Binder design against a polymer-forming cytoskeletal protein

The target is a polymer-forming cytoskeletal protein from Alphaproteobacteria, or possibly one domain of it: MSEITYISKEVSVEGVLEADDLKVVVAGSFSGNINANEVILEEGSRFDGEVDARIIVIEGELKGKVKSYQLKVSETARVDGELQTNSIEVASGAEIAGSISRVS

The starting design is a 92-residue minibinder: NRPPLRLPLRAMDENGDVMTISLEEEDDEVKGIIEAEEGVSLSLVAEMMMPAKNVARSRGFDVVDFIYENGLDEEESEEAFEEYEEAAEELQ

Co-folded model of the target and the binder:
């Protein structure tokens, strides 16, 4: 299956990844912009920038902006920035600094 | 009326060695352009070929070739491509 983009734990990537219909899984580090259908920031990952996807799951560190339809912030997540989503689930233990707003 | 292809990506392995992968569109063909520092692992190059092909396919293109401009010789480029193909098959 070549529809999943996986950035492994030992890897740091910088740039713009526009993968409209695809799933992007970040185990390592990404700086820049991601536009996809589904993005998972795995535990231990670091993301700095903007992520725009229909479904976003945050288990790692995020600094910047999130735009989604559905957002899940896991207990291991550490978020510093702006979260814009239609629905959000925040697990006990998650840390969020910044703002959360609803997409109209 | 397709949106432009959105690359390049700059990637760094655990040793701090850097590569860049980008897409060049000409007519109806898309080629991957790889620039890699000496010492970049072939597994990183192979890993980065996957997002390039996926981005191109999301816009209706198949990547027909990968061109190295720096750091990889022809043998190393073939090894990276073979590693990518093996990884892609294992994901199916």
């Amino acid at each position: 299956m070549s529809e999943i983009t996986y950035i492994s734990k030992e890897v740091s990537v910088e740039g713009v990844l526009e993968a409209d219909d695809l799933k992007v899984v970040v185990a390592g580090s990404f700086s820049g912009n991601i536009n996809a259908n589904e993005v998972i920031l795995e535990e231990g990952s670091r993301f700095d920038g903007e992520v725009d996807a229909r479904i976003i799951v945050i288990e790692g560190e995020l600094k910047g902006k999130v735009k989604s339809y559905q957002l899940k912030v896991s207990e291991t997540a550490r978020v510093d920035g702006e979260l814009q989503t239609n629905s959000i689930e925040v697990a006990s233990g998650a840390e969020i600094a910044g703002s959360i707003s609803r997409v109209s | 009326n397709r949106p432009p292809l959105r690359l390049p990506l700059r990637a760094m392995d655990e040793n701090g060695d850097v590569m860049t992968i980008s897409l060049e569109e000409e007519d109806d063909e898309v080629k991957g352009i790889i620039e890699a520092e000496e010492g970049v692992s072939l597994s990183l190059v192979a890993e980065m070929m996957m997002p390039a092909k996926n981005v191109a396919r999301s816009r209706g293109f198949d990547v027909v070739d990968f061109i190295y401009e720096n750091g990889l010789d022809e043998e190393e480029s073939e090894e990276a491509f073979e590693e990518y193909e093996e990884a892609a098959e294992e994901l199916q």

The site lies mainly on the target's strands, at T5 to I7, V11 to A19 and F30, with loop residues E3, I4, S8, E10, D21 and L22 around them. It mixes hydrophobic and acidic side chains. All structures here are predicted, and every binding outcome is computed from them rather than measured. Each mutant is made from the best design so far, the incumbent, and compared with it. Edited positions always belong to the binder.

Mutant 1. The edit is E to K at position 14, a loop residue with no assignable contacts because the starting design has no reliable pose. This is expected to enhance affinity greatly, and the mutant becomes the incumbent. Binder K14 lies against target E10, and their backbones form a hydrogen bond. Replacing a negative charge with a positive one probably lets the loop approach this acidic residue.

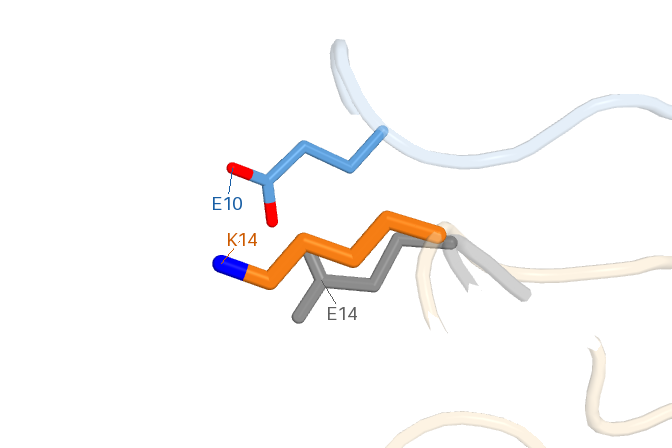
E to K at position 14 beside target E10, with the old side chain gray, the new one orange and the target blue. The close-ups each come from a single predicted structure, whose polar contacts are dashed; only those that persist from model to model count as bonds in the text.

Mutant 2. The edit is L to I at position 9, in the first strand, where leucine rests on target V13, G15, V16 and F30. Reduced affinity is expected, so leucine stays. Isoleucine keeps only V13, although binder P8 gains a backbone hydrogen bond to target V16. Branching closer to the backbone seems to suit this patch less well.

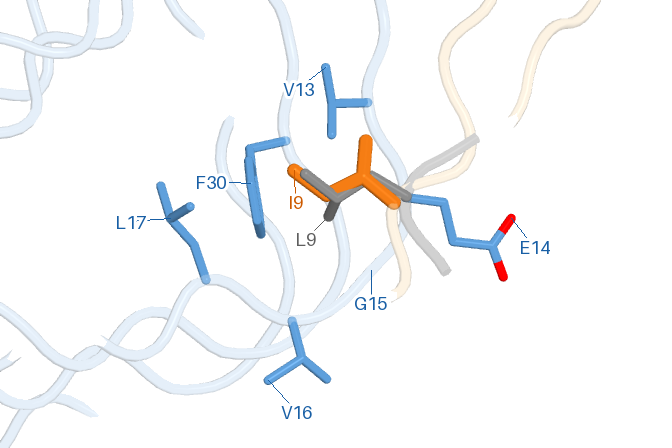
L to I at position 9, with target V13 to L17 and F30.

Mutant 3. The edit is V to P at position 55, in the first helix, where valine grazes target L17 and E18. The prediction is a large reduction in affinity, and the edit is dropped. The binder can no longer be placed reliably. Proline lacks a backbone amide hydrogen and probably distorts this part of the helix.

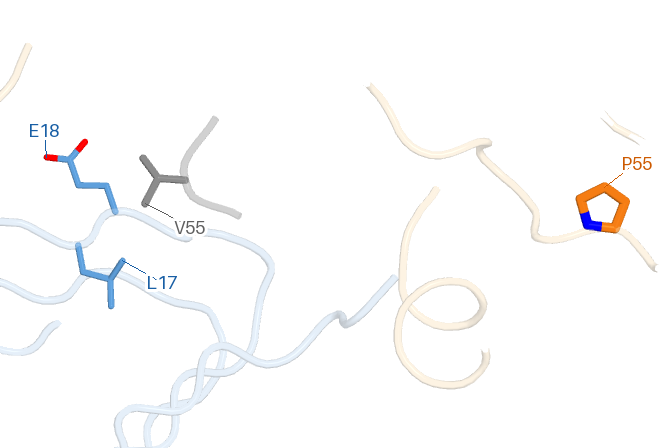
V to P at position 55, overlaid on the incumbent's pose beside target L17 and E18.

Mutant 4. The edits are L to Q at position 9 and R to E at position 10. Leucine covers target V13, G15, V16 and F30, while arginine leans on target E14 and pairs with its backbone. Together they are expected to reduce affinity sharply, and neither is kept. No dependable pose remains. A polar group on the hydrophobic patch or an acid beside target E14 could be responsible, but the effects cannot be separated.

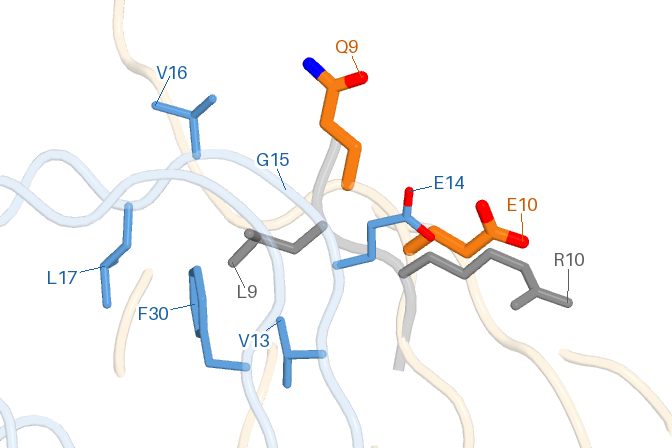
L to Q at position 9 and R to E at position 10, with target V13 to L17 and F30.

Mutant 5. The edit is P to V at position 51, in the first helix, where proline touches target T5. Predicted affinity is greatly enhanced, making this the incumbent. Valine still touches T5. Binder L7 now meets target L17, and binder P8 rests on target V16 with a backbone hydrogen bond, while binder N54 leaves target L22. Removing proline may regularize the helix and let the 7–8 loop segment settle against the target.

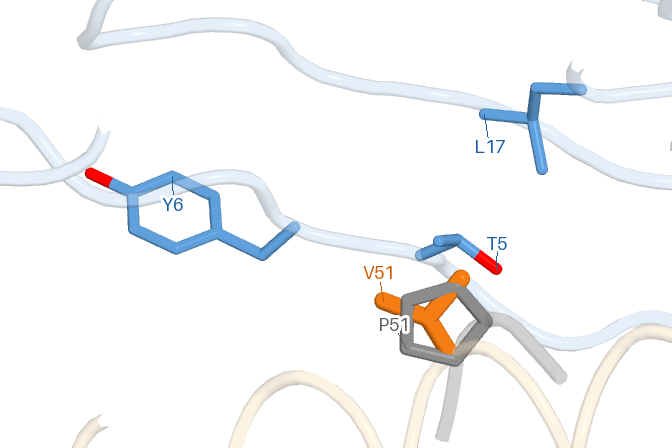
P to V at position 51, with target T5, Y6 and L17.

Mutant 6. The edit is P to A at position 8, where proline lies on target V16 and bonds to its backbone. It is expected to reduce affinity and is set aside. Alanine keeps the bond but loses the packing. Binder R6 gains a salt bridge to target E18 and binder L9 reaches target L17, but binder M48 and R57 lose target V13 and E3, respectively. The ring likely supplies both contact surface and loop stiffness.

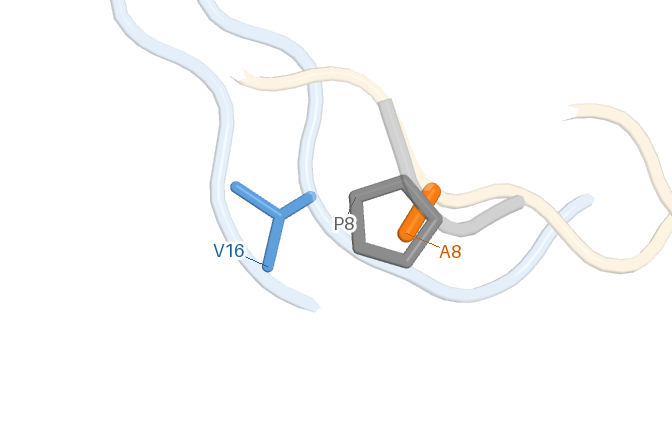
P to A at position 8, with target V16.

Mutant 7. The edit is R to K at position 10, whose backbone pairs with target E14. Arginine stays, because the swap is expected to reduce affinity. The pairing survives and binder R59 gains a salt bridge to target D20, but binder P8 loses its hold on target V16. Positive charge alone appears insufficient here, though the local contacts do not show why.

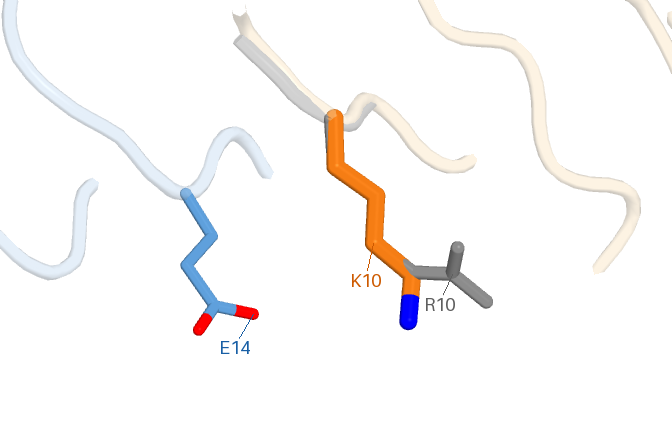
R to K at position 10, with target E14.

Mutant 8. The edit is R to E at position 2, a loop residue that only brushes target D20. A steep reduction in affinity is expected, and the incumbent stands. Glutamate finds no lasting partner, and binder P8 again parts from target V16. Repulsion from the acidic surface may displace the binder's N-terminal loop.

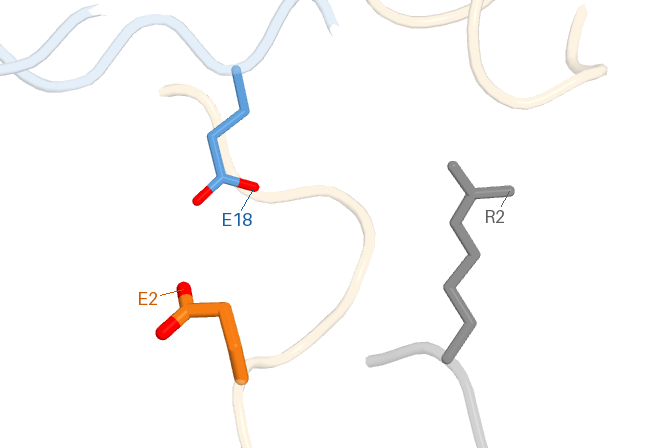
R to E at position 2 near target E18, with the incumbent overlaid on the mutant's pose.

Mutant 9. The edits are N to S at position 1, at the N-terminus, and S to A at position 77, in the second helix. Neither original residue has a steady target contact. The pair is expected to enhance affinity, and both edits carry forward. The new residues also lack steady contacts, so the interface offers no explanation. Alanine might stabilize the helix, but neither edit can be credited alone.

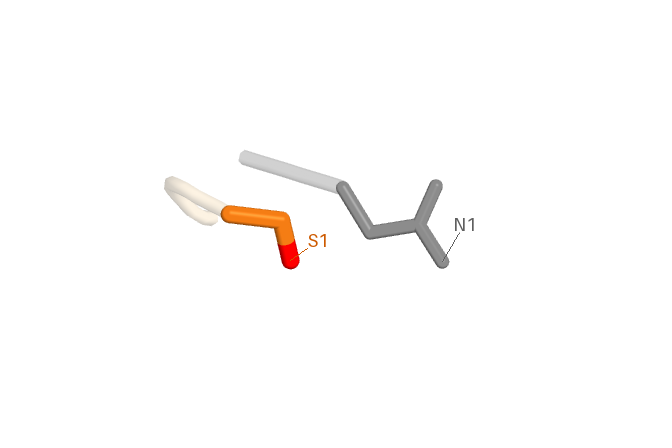
N to S at position 1, with no target residue close enough to draw.

Mutant 10. The edits are R to D at position 2, which skims target D20, and R to A at position 10, which pairs with the backbone of target E14. Modelled affinity is reduced, so both arginines remain. Aspartate makes no stable contact and alanine preserves the pairing, but binder K14 loses its backbone bond to target E10. Losing positive charge near an acidic site is a plausible shared cause.

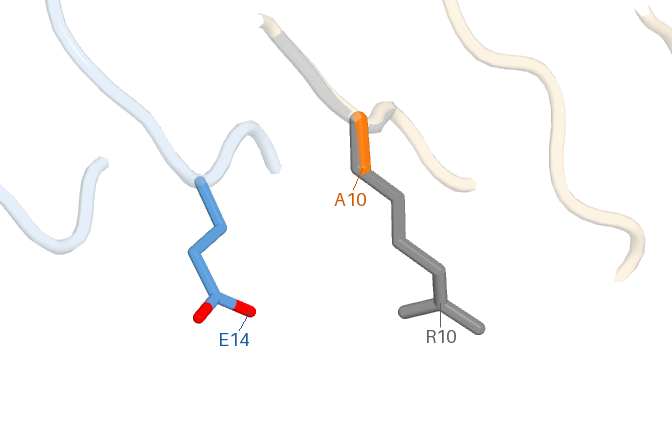
R to A at position 10, with target E14.

Mutant 11. The edit is S to N at position 22, in the second strand, where serine has no persistent contact with the target. It is expected to enhance affinity, and the mutant takes over as incumbent. Asparagine has no such contact either, leaving the gain unexplained.

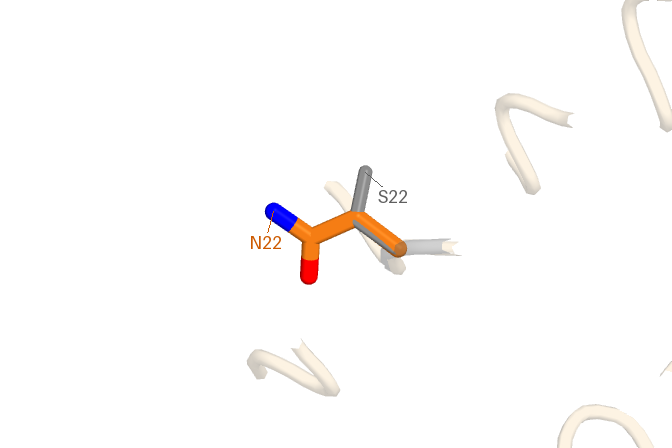
S to N at position 22, with no target residue near enough to show.

Mutant 12. The edit is V to N at position 51, where valine sits against target T5. It is expected to reduce affinity greatly, so valine is retained. Asparagine keeps that contact and adds a hydrogen bond to the backbone of target Y6, while binder K14 loses its backbone bond to target E10. The new bond may not repay the cost of stripping water from the amide.

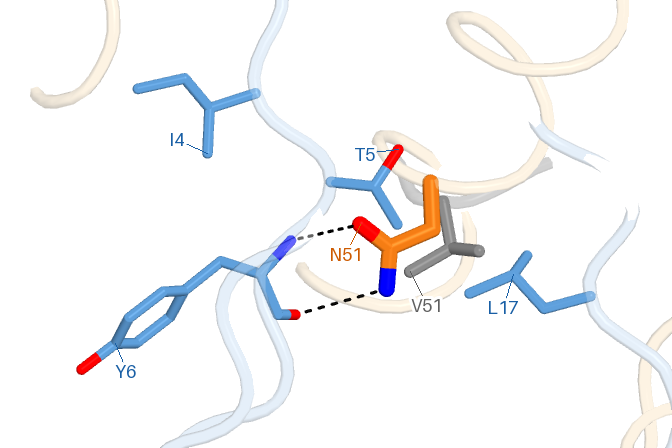
V to N at position 51, with target I4, T5, Y6 and L17.

Mutant 13. The edits are L to N at position 9, which covers target V13, G15, V16 and F30, and S to N at position 58, which touches target L22 from the first helix. Predicted affinity falls a long way, and both are discarded. Binder N58 reaches target A19 as well as L22, while binder N9 trades the packing for a backbone bond to target E14. Binder R6 and L7 now pair with target E18 and V16, respectively. Binder P8 loses target V16, and binder L7 loses target L17. The strand seems to slip out of register, perhaps for want of its leucine anchor, though neither edit is isolated.

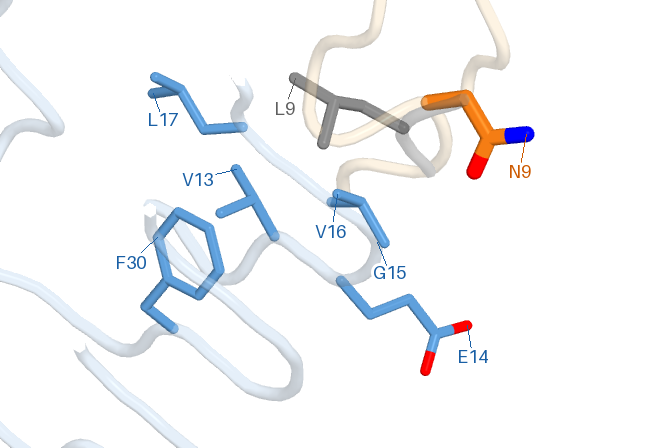
L to N at position 9, with target V13 to L17 and F30.

Mutant 14. The edit is A to S at position 11, in the first strand, where alanine lightly touches target V11, S12 and V13. A large reduction in affinity is expected, and alanine stays. Serine presses against target V13, and no lost contact accounts for the result. Its hydroxyl may be poorly accommodated beside the valines.

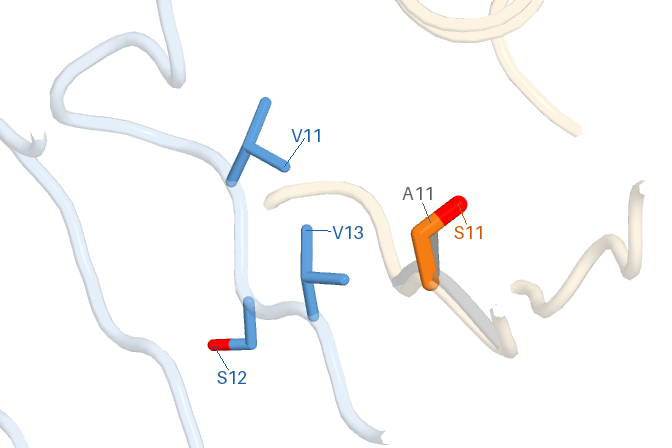
A to S at position 11, with target V11, S12 and V13.

Mutant 15. The edit is L to G at position 7, where leucine rests on target L17. This is expected to reduce affinity severely and is not adopted. Glycine holds no contact, binder P8 loses target V16, and binder L9 loses target F30, although binder Q92 gains a hydrogen bond and packing with target S2. Lost hydrophobic surface and added flexibility probably loosen the segment.

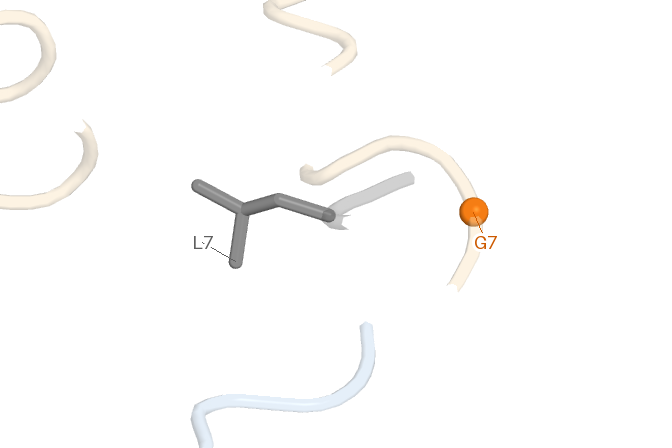
L to G at position 7, with the incumbent overlaid on the mutant's pose and no target residue close enough to draw.

Mutant 16. The edits are E to K at position 47, in the first helix, and Y to L at position 84, in the second. Glutamate lies against target S8 and hydrogen-bonds to its backbone and side chain, while tyrosine has no steady target contact. The incumbent holds, since the pair is expected to reduce affinity. Lysine keeps only the side-chain bond, and leucine finds no partner. Lysine's inability to accept a hydrogen bond may matter, as may altered packing within the binder at position 84.

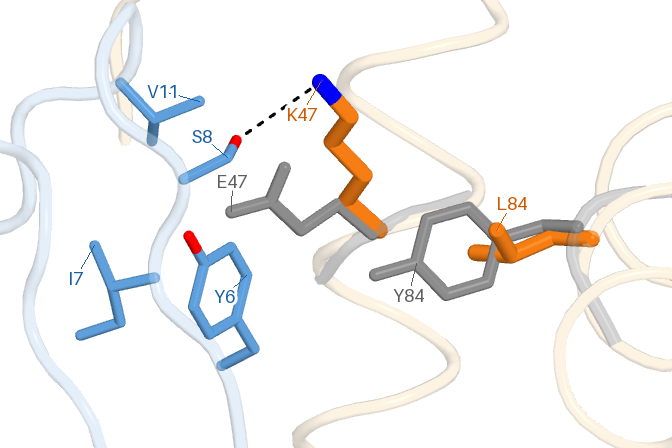
E to K at position 47 and Y to L at position 84, with target Y6, I7, S8 and V11.

The best design overall is mutant 11: SRPPLRLPLRAMDKNGDVMTINLEEEDDEVKGIIEAEEGVSLSLVAEMMMVAKNVARSRGFDVVDFIYENGLDEEEAEEAFEEYEEAAEELQ

It carries N to S at position 1, E to K at position 14, S to N at position 22, P to V at position 51 and S to A at position 77. Its interface is confidently modelled, and its expected affinity is far above that of the start.

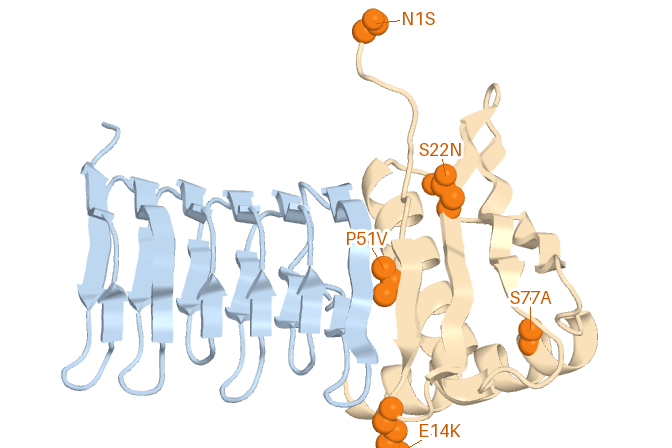
The final complex, with the target pale blue, the binder pale orange and side chains that differ from the start as orange spheres.

The predictions favor a binder that pairs with the target's strand, with the backbones of binder P8, R10, M12 and K14 bonding to target V16, E14, S12 and E10, respectively. Along this binder segment they favor nonpolar side chains of particular shapes: leucine at 7 against target L17, proline at 8, leucine at 9 spanning target V13 to F30 across the sheet, and alanine at 11. Positive residues suit the acidic surroundings, notably lysine at 14 and arginine at 2 and 10. Binder R6 and R57 also form salt bridges with target E18 and E3, though neither position is varied.

The first helix supplies the rest of the modelled interface. Valine is favored at 51 against target T5, and, less certainly, glutamate at 47 against target S8. Binder L44, M48, N54 and S58 meet target V11, V13, T5 and L22, respectively. The predictions argue against acids at binder positions 2 and 14, proline at 51 or 55, glycine at 7, isoleucine at 9, and polar replacements at 11, 51 and probably 9, even when they add a hydrogen bond.